The starting design was a 71-residue, three-helix minibinder, modelled with its third helix lying along a largely hydrophobic surface of the bacterial ribonuclease VapC.

Target: MIVLDTNVVSEFMQPDPDGRVHAWLDELRTQEVWTAAPVVAELSLGIALLPVGAKRRLLTENFARVLDGFRERILPFATPDAIEYGRIVAGRRAAGRPISIGDAQIAAIAVRADAVIATRNVRDFEGTGARVVNPWLPEEER

Starting binder: RRRRLSPEARSIYREAVELVRALYEDDDDEDEEEYVRRLERLAERVNDDLVAIAILFGIIAAVLAAAARRQ

On that helix, binder Phe57 sat among target Val9, Thr35, Val39, Leu43, Val66 and Phe70, with binder Ile53, Ile60 and Leu64 extending the nonpolar face. The first helix covered target Met13, and the second crossed target Leu58. All structures and outcomes here were computed rather than measured, and may not reflect real binding. Each variant was built on the best design so far, called the reference, and compared with it.

Upon p.Gly58Arg + p.Leu64Ile, the complex was predicted to form about as readily as the reference. Binder Arg58 reached target Val8, Phe12 and Trp24 and made a salt bridge with Glu11. However, binder Ile64 lost target Leu50 and Leu59, and the first helix traded contacts with target Met13 for Phe12. Gains and losses may have cancelled, and the starting design remained the reference.

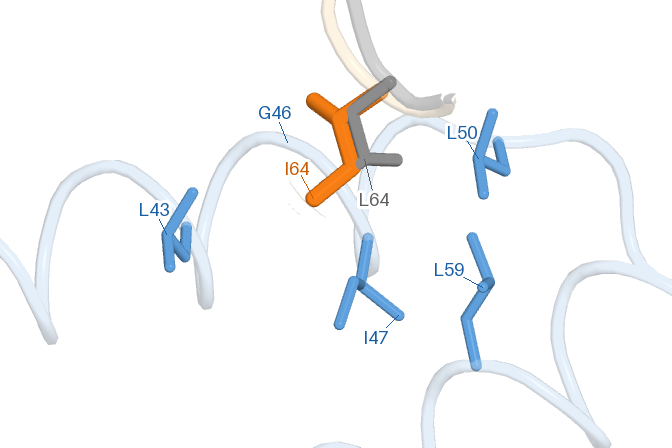
Close-up of p.Leu64Ile by target Leu43, Ile47, Leu50 and Leu59, with the old side chain gray, the new one orange and target residues blue. The close-ups each come from a single predicted structure, whose polar contacts are dashed; the text counts only contacts that most of the models share.

With p.Arg3Leu + p.Ala43Gly, binding was expected to decrease. Binder residue 3 still only grazed the target near Asp26, and Gly43 kept the backbone hydrogen bond to target Arg65. Elsewhere, binder Arg10 left target His22 and binder Val36 left target Ala54. Glycine may have loosened the second helix, though the contacts did not show this.

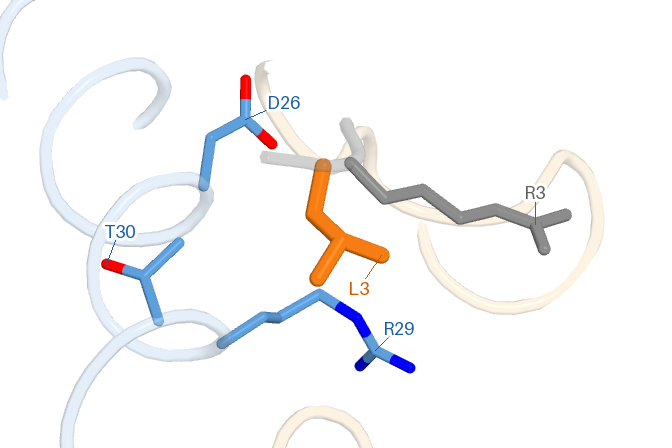
The p.Arg3Leu site with target Asp26, Arg29 and Thr30.

Carrying p.Ala43Val + p.Ala61Asp + p.Val63Leu, the modelled complex appeared far less stable, and the binder could not be placed reliably. Binder Ala61 had rested against target Ser10 at the edge of the hydrophobic surface. Burying a carboxylate there could be costly, but the other replacements may have contributed.

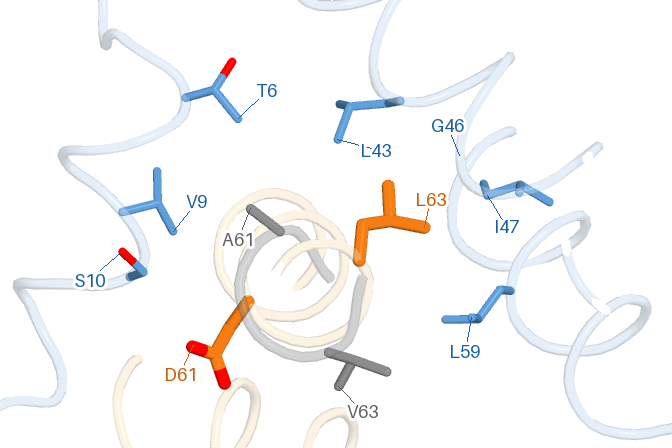
The p.Ala61Asp and p.Val63Leu sites with target Val9, Ser10, Leu43 and Leu59.

The variant p.Val36Ile + p.Ala43Asn was a predicted regression. Binder Ile36 exchanged target Lys55 for Leu58, and binder Asn43 added a hydrogen bond to target Asn62. The third helix, though, lost contacts with target Ser10, Thr35 and Leu59, so the new bond may have come at the expense of fit.

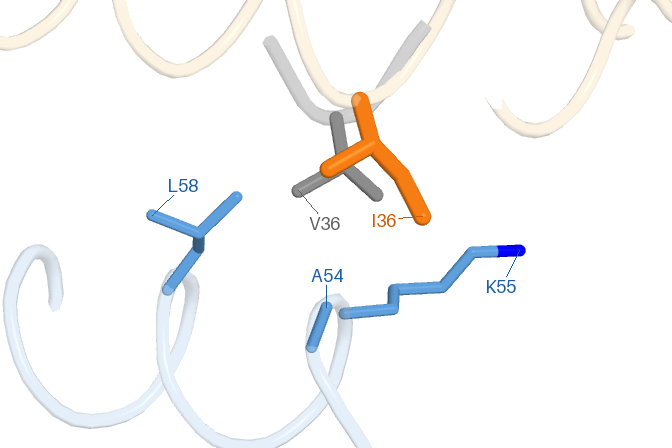
The p.Val36Ile site with target Ala54, Lys55 and Leu58.

Upon p.Glu32Gln + p.Val36Ala + p.Ala61Leu, the complex was predicted to form far less readily, with no dependable binding mode. The binder lost a negative charge near target Lys55, shortened a side chain touching target Ala54 and Lys55, and added bulk beside target Ser10. Any of these could have mattered.

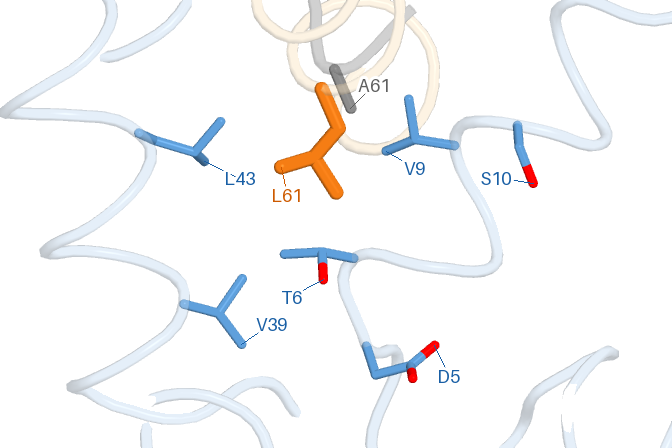
The p.Ala61Leu site with target Thr6, Val9, Ser10 and Leu43.

For p.Arg10Thr + p.Glu40Ile + p.Gly58Met, binding was expected to fall sharply. Binder Thr10 still met target His22, Ile40 only brushed target Leu58, and Met58 reached target Phe12. The binder shifted, gaining contacts with target Arg29 while its Tyr13 and Val17 came off target Met13. Bulk at position 58 was not a sufficient explanation, since arginine had been accommodated there.

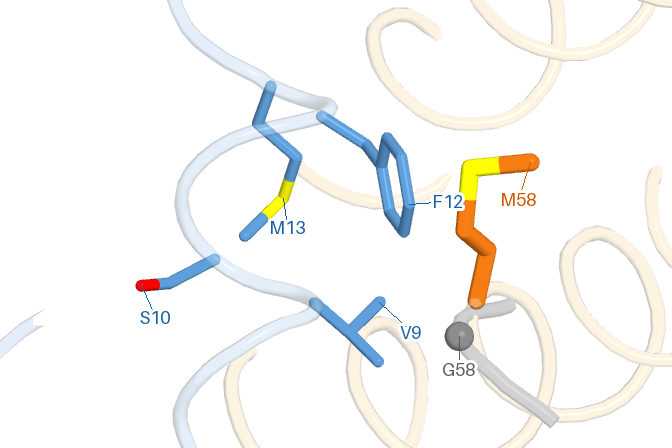
The p.Gly58Met site with target Val9, Ser10, Phe12 and Met13.

With p.Leu50Met + p.Phe57Ile, the predicted complex looked much less stable and its arrangement was uncertain. Binder Leu50 had touched target Val33, while Phe57 had filled the hydrophobic pocket between target Val9, Leu43 and Phe70. A shorter, beta-branched isoleucine probably suited that pocket poorly, although it was not tested alone.

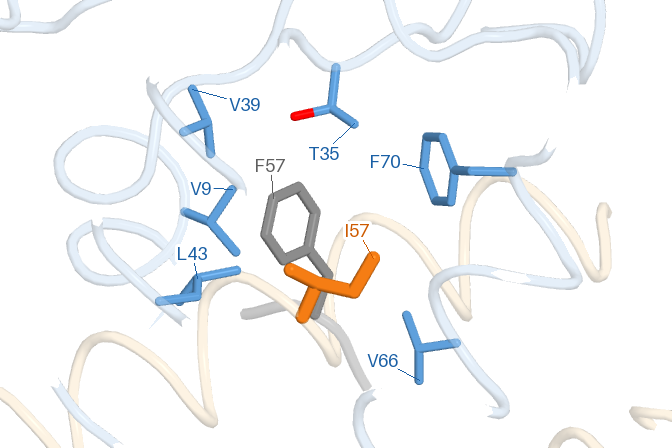
The p.Phe57Ile site with target Val9, Val39, Leu43, Val66 and Phe70.

The combination p.Leu5Tyr + p.Ile53Arg + p.Ala62Glu gave a large computed regression, without a trustworthy placement. Binder Leu5 had lain against target His22 and Asp26, Ile53 against target Val66 and Phe70, and Ala62 against target Ser10. Putting charges at the latter two close-fitting sites was a plausible cause.

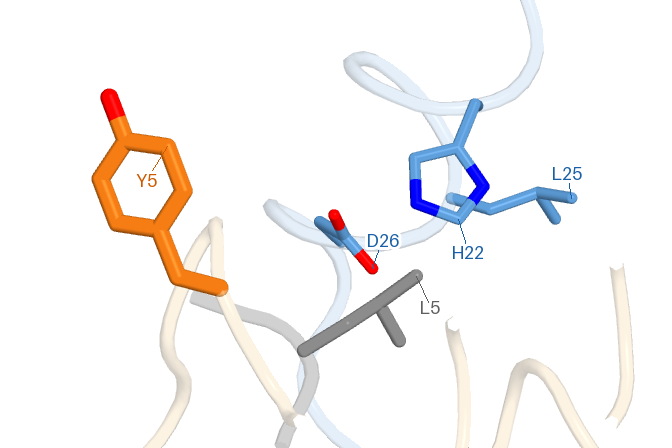
The p.Leu5Tyr site with target His22, Leu25 and Asp26.

Upon p.Glu40Trp + p.Phe57Lys, the modelled complex formed far less readily, and no docking was convincing. Binder Glu40, which had leaned on target Leu58, became a bulky ring. The likelier problem was binder Lys57, which would bring a charge into a pocket suited to hydrocarbon.

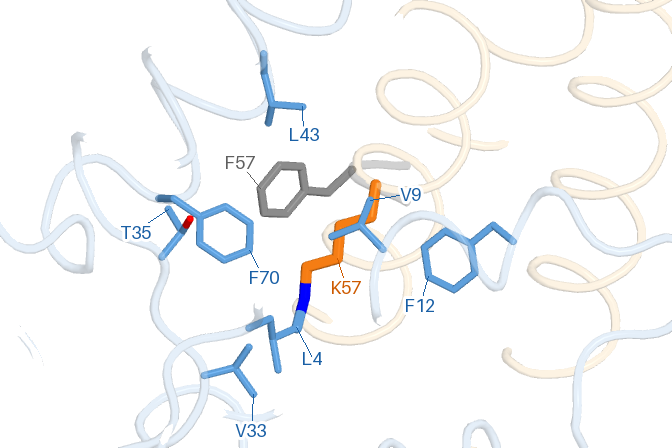
The p.Phe57Lys site with target Val9, Phe12, Leu43 and Phe70.

Once p.Arg3Asp + p.Val20Met was introduced, expected binding dropped steeply and the binder's position became unclear. Binder Arg3 had been loosely beside target Asp26, which an aspartate might repel, and binder Val20 had touched target Met13. Such modest contacts did not readily explain so large an effect.

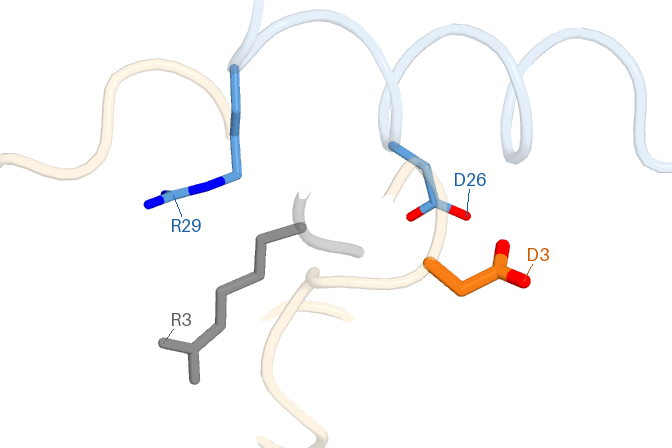
The p.Arg3Asp site with target Asp26 and Arg29, the variant laid onto the earlier design's pose.

Carrying p.Val46Tyr + p.Leu56Thr + p.Phe57Ile, the complex appeared far less stable in prediction, with no well-defined orientation. Binder Val46 had hydrogen-bonded to target Arg65 through its backbone, and binder Leu56 had covered target Asn62 and Val66. Adjacent beta-branched residues at 56 and 57 may have weakened both the helix and its fit.

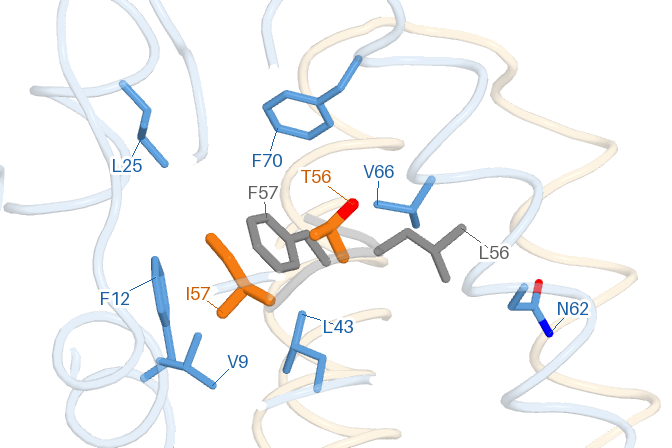
The p.Phe57Ile and p.Leu56Thr sites with target Val9, Leu43, Asn62, Val66 and Phe70.

The variant p.Arg2Glu + p.Leu5Lys + p.Glu40Ser was a major predicted step back. Binder residue 2 made no lasting contact either way, but Lys5 gave up leucine's hold on target His22 and Asp26, including the backbone hydrogen bond. Binder Ser40 bonded to target Asn62, while binder Val36 lost target Ala54 and Lys55. Release of the N-terminal loop probably contributed.

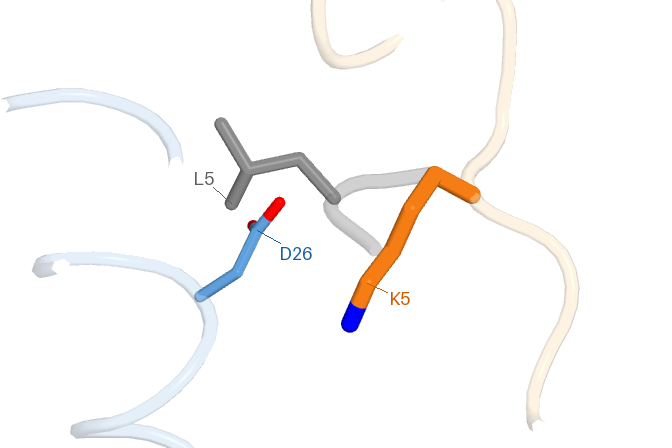
The p.Leu5Lys site with target Asp26, the old binder laid onto the new pose.

Upon p.Leu50Trp + p.Phe57Leu + p.Ala61Gln, the complex was predicted to form about as readily as before. Binder Leu57 retained target Val9, Val66 and Phe70 but lost the rest of the pocket. Binder Trp50 reached target Phe70, and Gln61 hydrogen-bonded to the backbone of target Thr6 and Ser10, perhaps compensating. An aromatic ring at 57 was thus dispensable in this company. The starting design remained the reference.

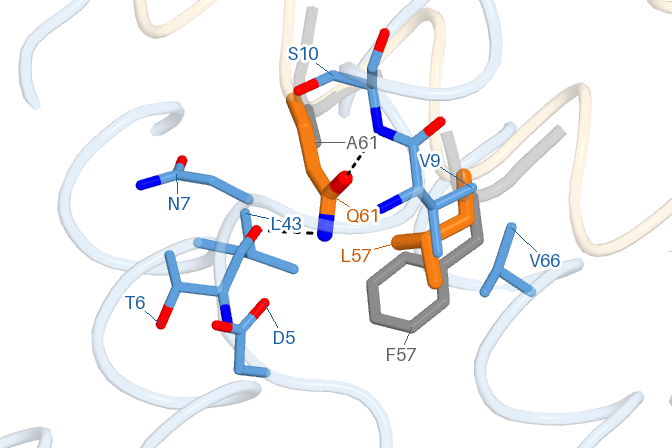
The p.Phe57Leu and p.Ala61Gln sites with target Thr6, Val9, Ser10 and Val66.

With p.Arg1Gly + p.Ala54Leu + p.Ala67Glu, binding was expected to increase. Binder Gly1 merely skimmed target Arg29. Where alanine had made no lasting contact, binder Leu54 reached lightly toward target Leu4, Leu25, Leu28, Val33 and Phe70. Binder Glu67 lay against target Leu50 and formed a salt bridge with Lys55. Filling a nonpolar gap and pairing a charge could both have helped, despite binder Arg70 now sitting near that lysine. All three replacements were carried forward in the new reference.

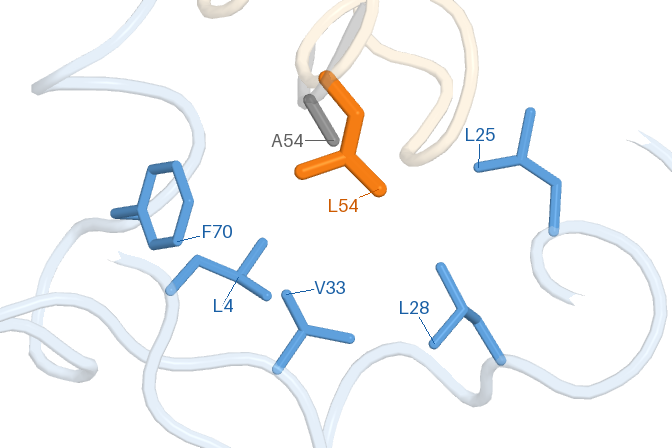
The p.Ala54Leu site with target Leu4, Leu25, Leu28, Val33 and Phe70.

Carrying p.Asp49Arg + p.Ala61Leu, the modelled complex appeared far less stable than this reference. Binder residue 49 had no persistent contact before or after. Binder Leu61 reached target Thr6, Val9 and Leu43, but the binder lost its hydrogen bond to target Asp26 and contacts with His22 and Leu59. Leucine may have wedged the surfaces apart where glutamine had found backbone partners.

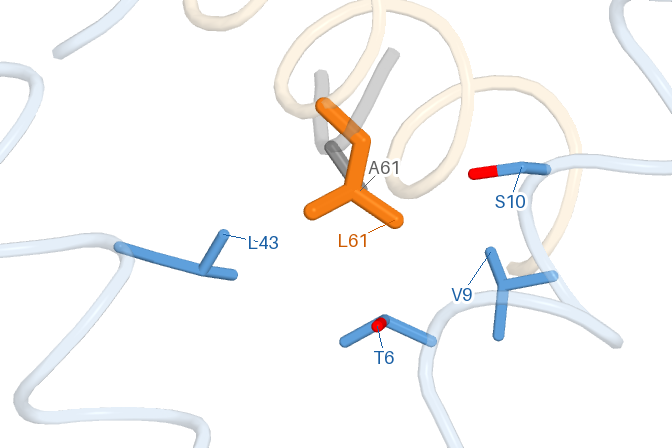
The p.Ala61Leu site with target Thr6, Val9, Ser10 and Leu43.

The set p.Leu56Gly + p.Ile60Val + p.Val63Phe brought a large predicted regression. Binder Gly56 made a backbone hydrogen bond to target Asn62 but no longer covered Arg65 and Val66. Binder Val60 touched target Leu43, Ile47 and Phe63, and the binder's new Phe63 met target Lys55 and Leu59, which binder Leu64 lost. A mid-helix glycine plausibly cost both packing and rigidity.

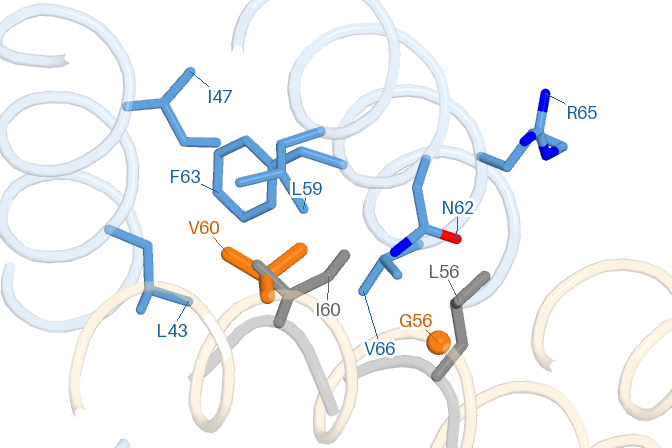
The p.Ile60Val and p.Leu56Gly sites with target Ile47, Asn62, Phe63, Arg65 and Val66.

Upon p.Leu56Met + p.Phe57Asp + p.Gly58Ala, the complex was predicted to form much less readily. Binder Met56 kept only target Asn62, and Asp57 only target Val66, while binder Ala58 met target Val9 and Phe12. The salt bridge from binder Glu32 to target Lys55 also disappeared. Leaving the pocket underfilled and next to a charge was probably the main cost.

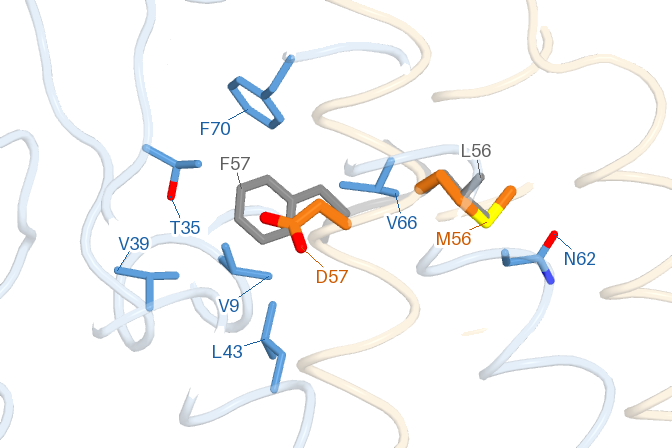
The p.Phe57Asp and p.Leu56Met sites with target Val9, Leu43, Asn62, Val66 and Phe70.

For p.Arg21Glu + p.Leu56Tyr, binding was expected to increase. Binder residue 21 stayed at the fringe, near target Pro15. Binder Tyr56 gave up target Asn62 and Val66 but lay against Arg65, whose side chain can pair well with an aromatic ring. Elsewhere, binder Tyr13 regained target Leu25, Tyr24 hydrogen-bonded to target Ser10, and Val36 reached target Leu58. Neither replacement could be credited alone, and both entered the new reference.

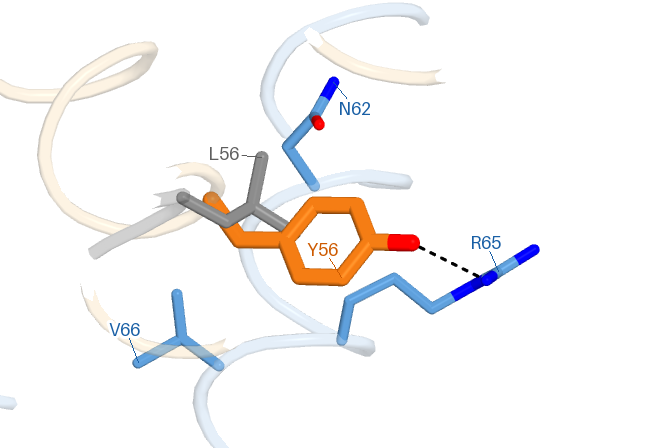
The p.Leu56Tyr site with target Asn62, Arg65 and Val66.

With p.Arg3Lys + p.Arg10Leu + p.Glu40Pro, the predicted complex looked less stable. In the reference, binder Arg3 had hydrogen-bonded to the backbone of target Leu25 and Leu28, Arg10 had paired with target Asp26, and Glu40 had bonded to target Asn62. All these links were lost: Lys3 only grazed target Asp26, Leu10 turned to target Met13, and Pro40 disengaged. New nonpolar contacts from binder Leu5 apparently did not compensate.

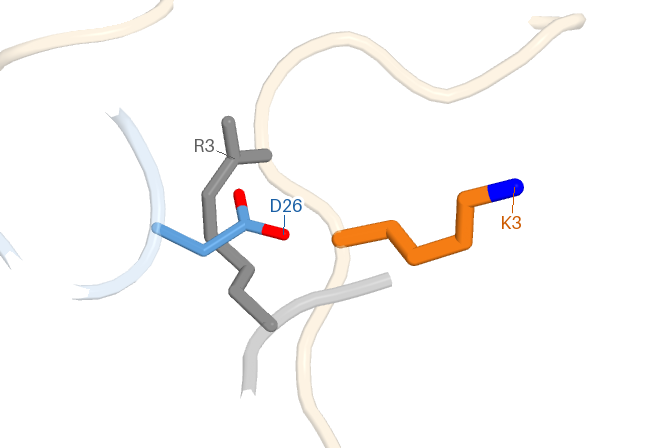
The p.Arg3Lys site with target Asp26, the old binder laid onto the new pose.

The best design overall therefore carried p.Arg1Gly + p.Arg21Glu + p.Ala54Leu + p.Leu56Tyr + p.Ala67Glu. It was predicted to bind far better than the start, with a confidently modelled interface.

Final binder: GRRRLSPEARSIYREAVELVEALYEDDDDEDEEEYVRRLERLAERVNDDLVAILIYFGIIAAVLAAEARRQ

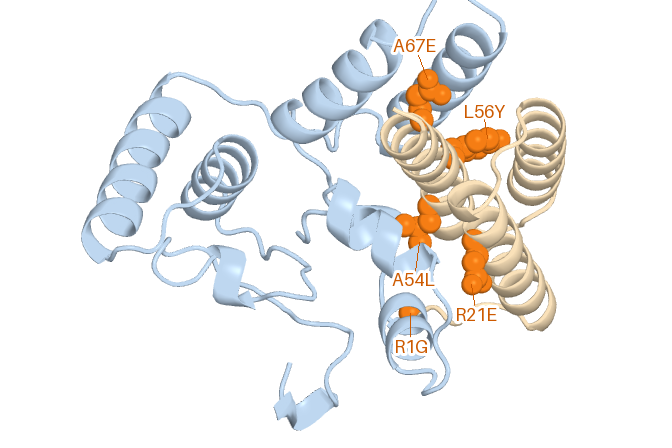
The final complex, with the target pale blue, the binder pale orange and side chains differing from the start as orange spheres.

Because replacements always came in groups, the lessons remained inferences. The predictions favored a continuous hydrophobic face on the binder's third helix: phenylalanine at 57 in the target's Val9, Leu43 and Phe70 pocket, supported by aliphatic residues at 50, 53, 54, 60, 63 and 64. They also favored tyrosine at binder 56 against target Arg65, and binder Tyr13, Val17 and Val20 over target Met13.

Around that core, they favored matched polar groups: acidic binder residues at 29, 32 and 67 facing target Lys55, Glu40 bonding to target Asn62, and Arg3, Leu5 and Arg10 holding the target segment around Asp26.

They disfavored variants with a charge at binder 53 or 57, isoleucine at 57, glycine or threonine at 56, leucine or aspartate at 61, or replacements at 5 or 43. Leucine at 57 was tolerated alongside Trp50 and Gln61, as was arginine at 58 alongside Ile64, but neither combination improved predicted binding.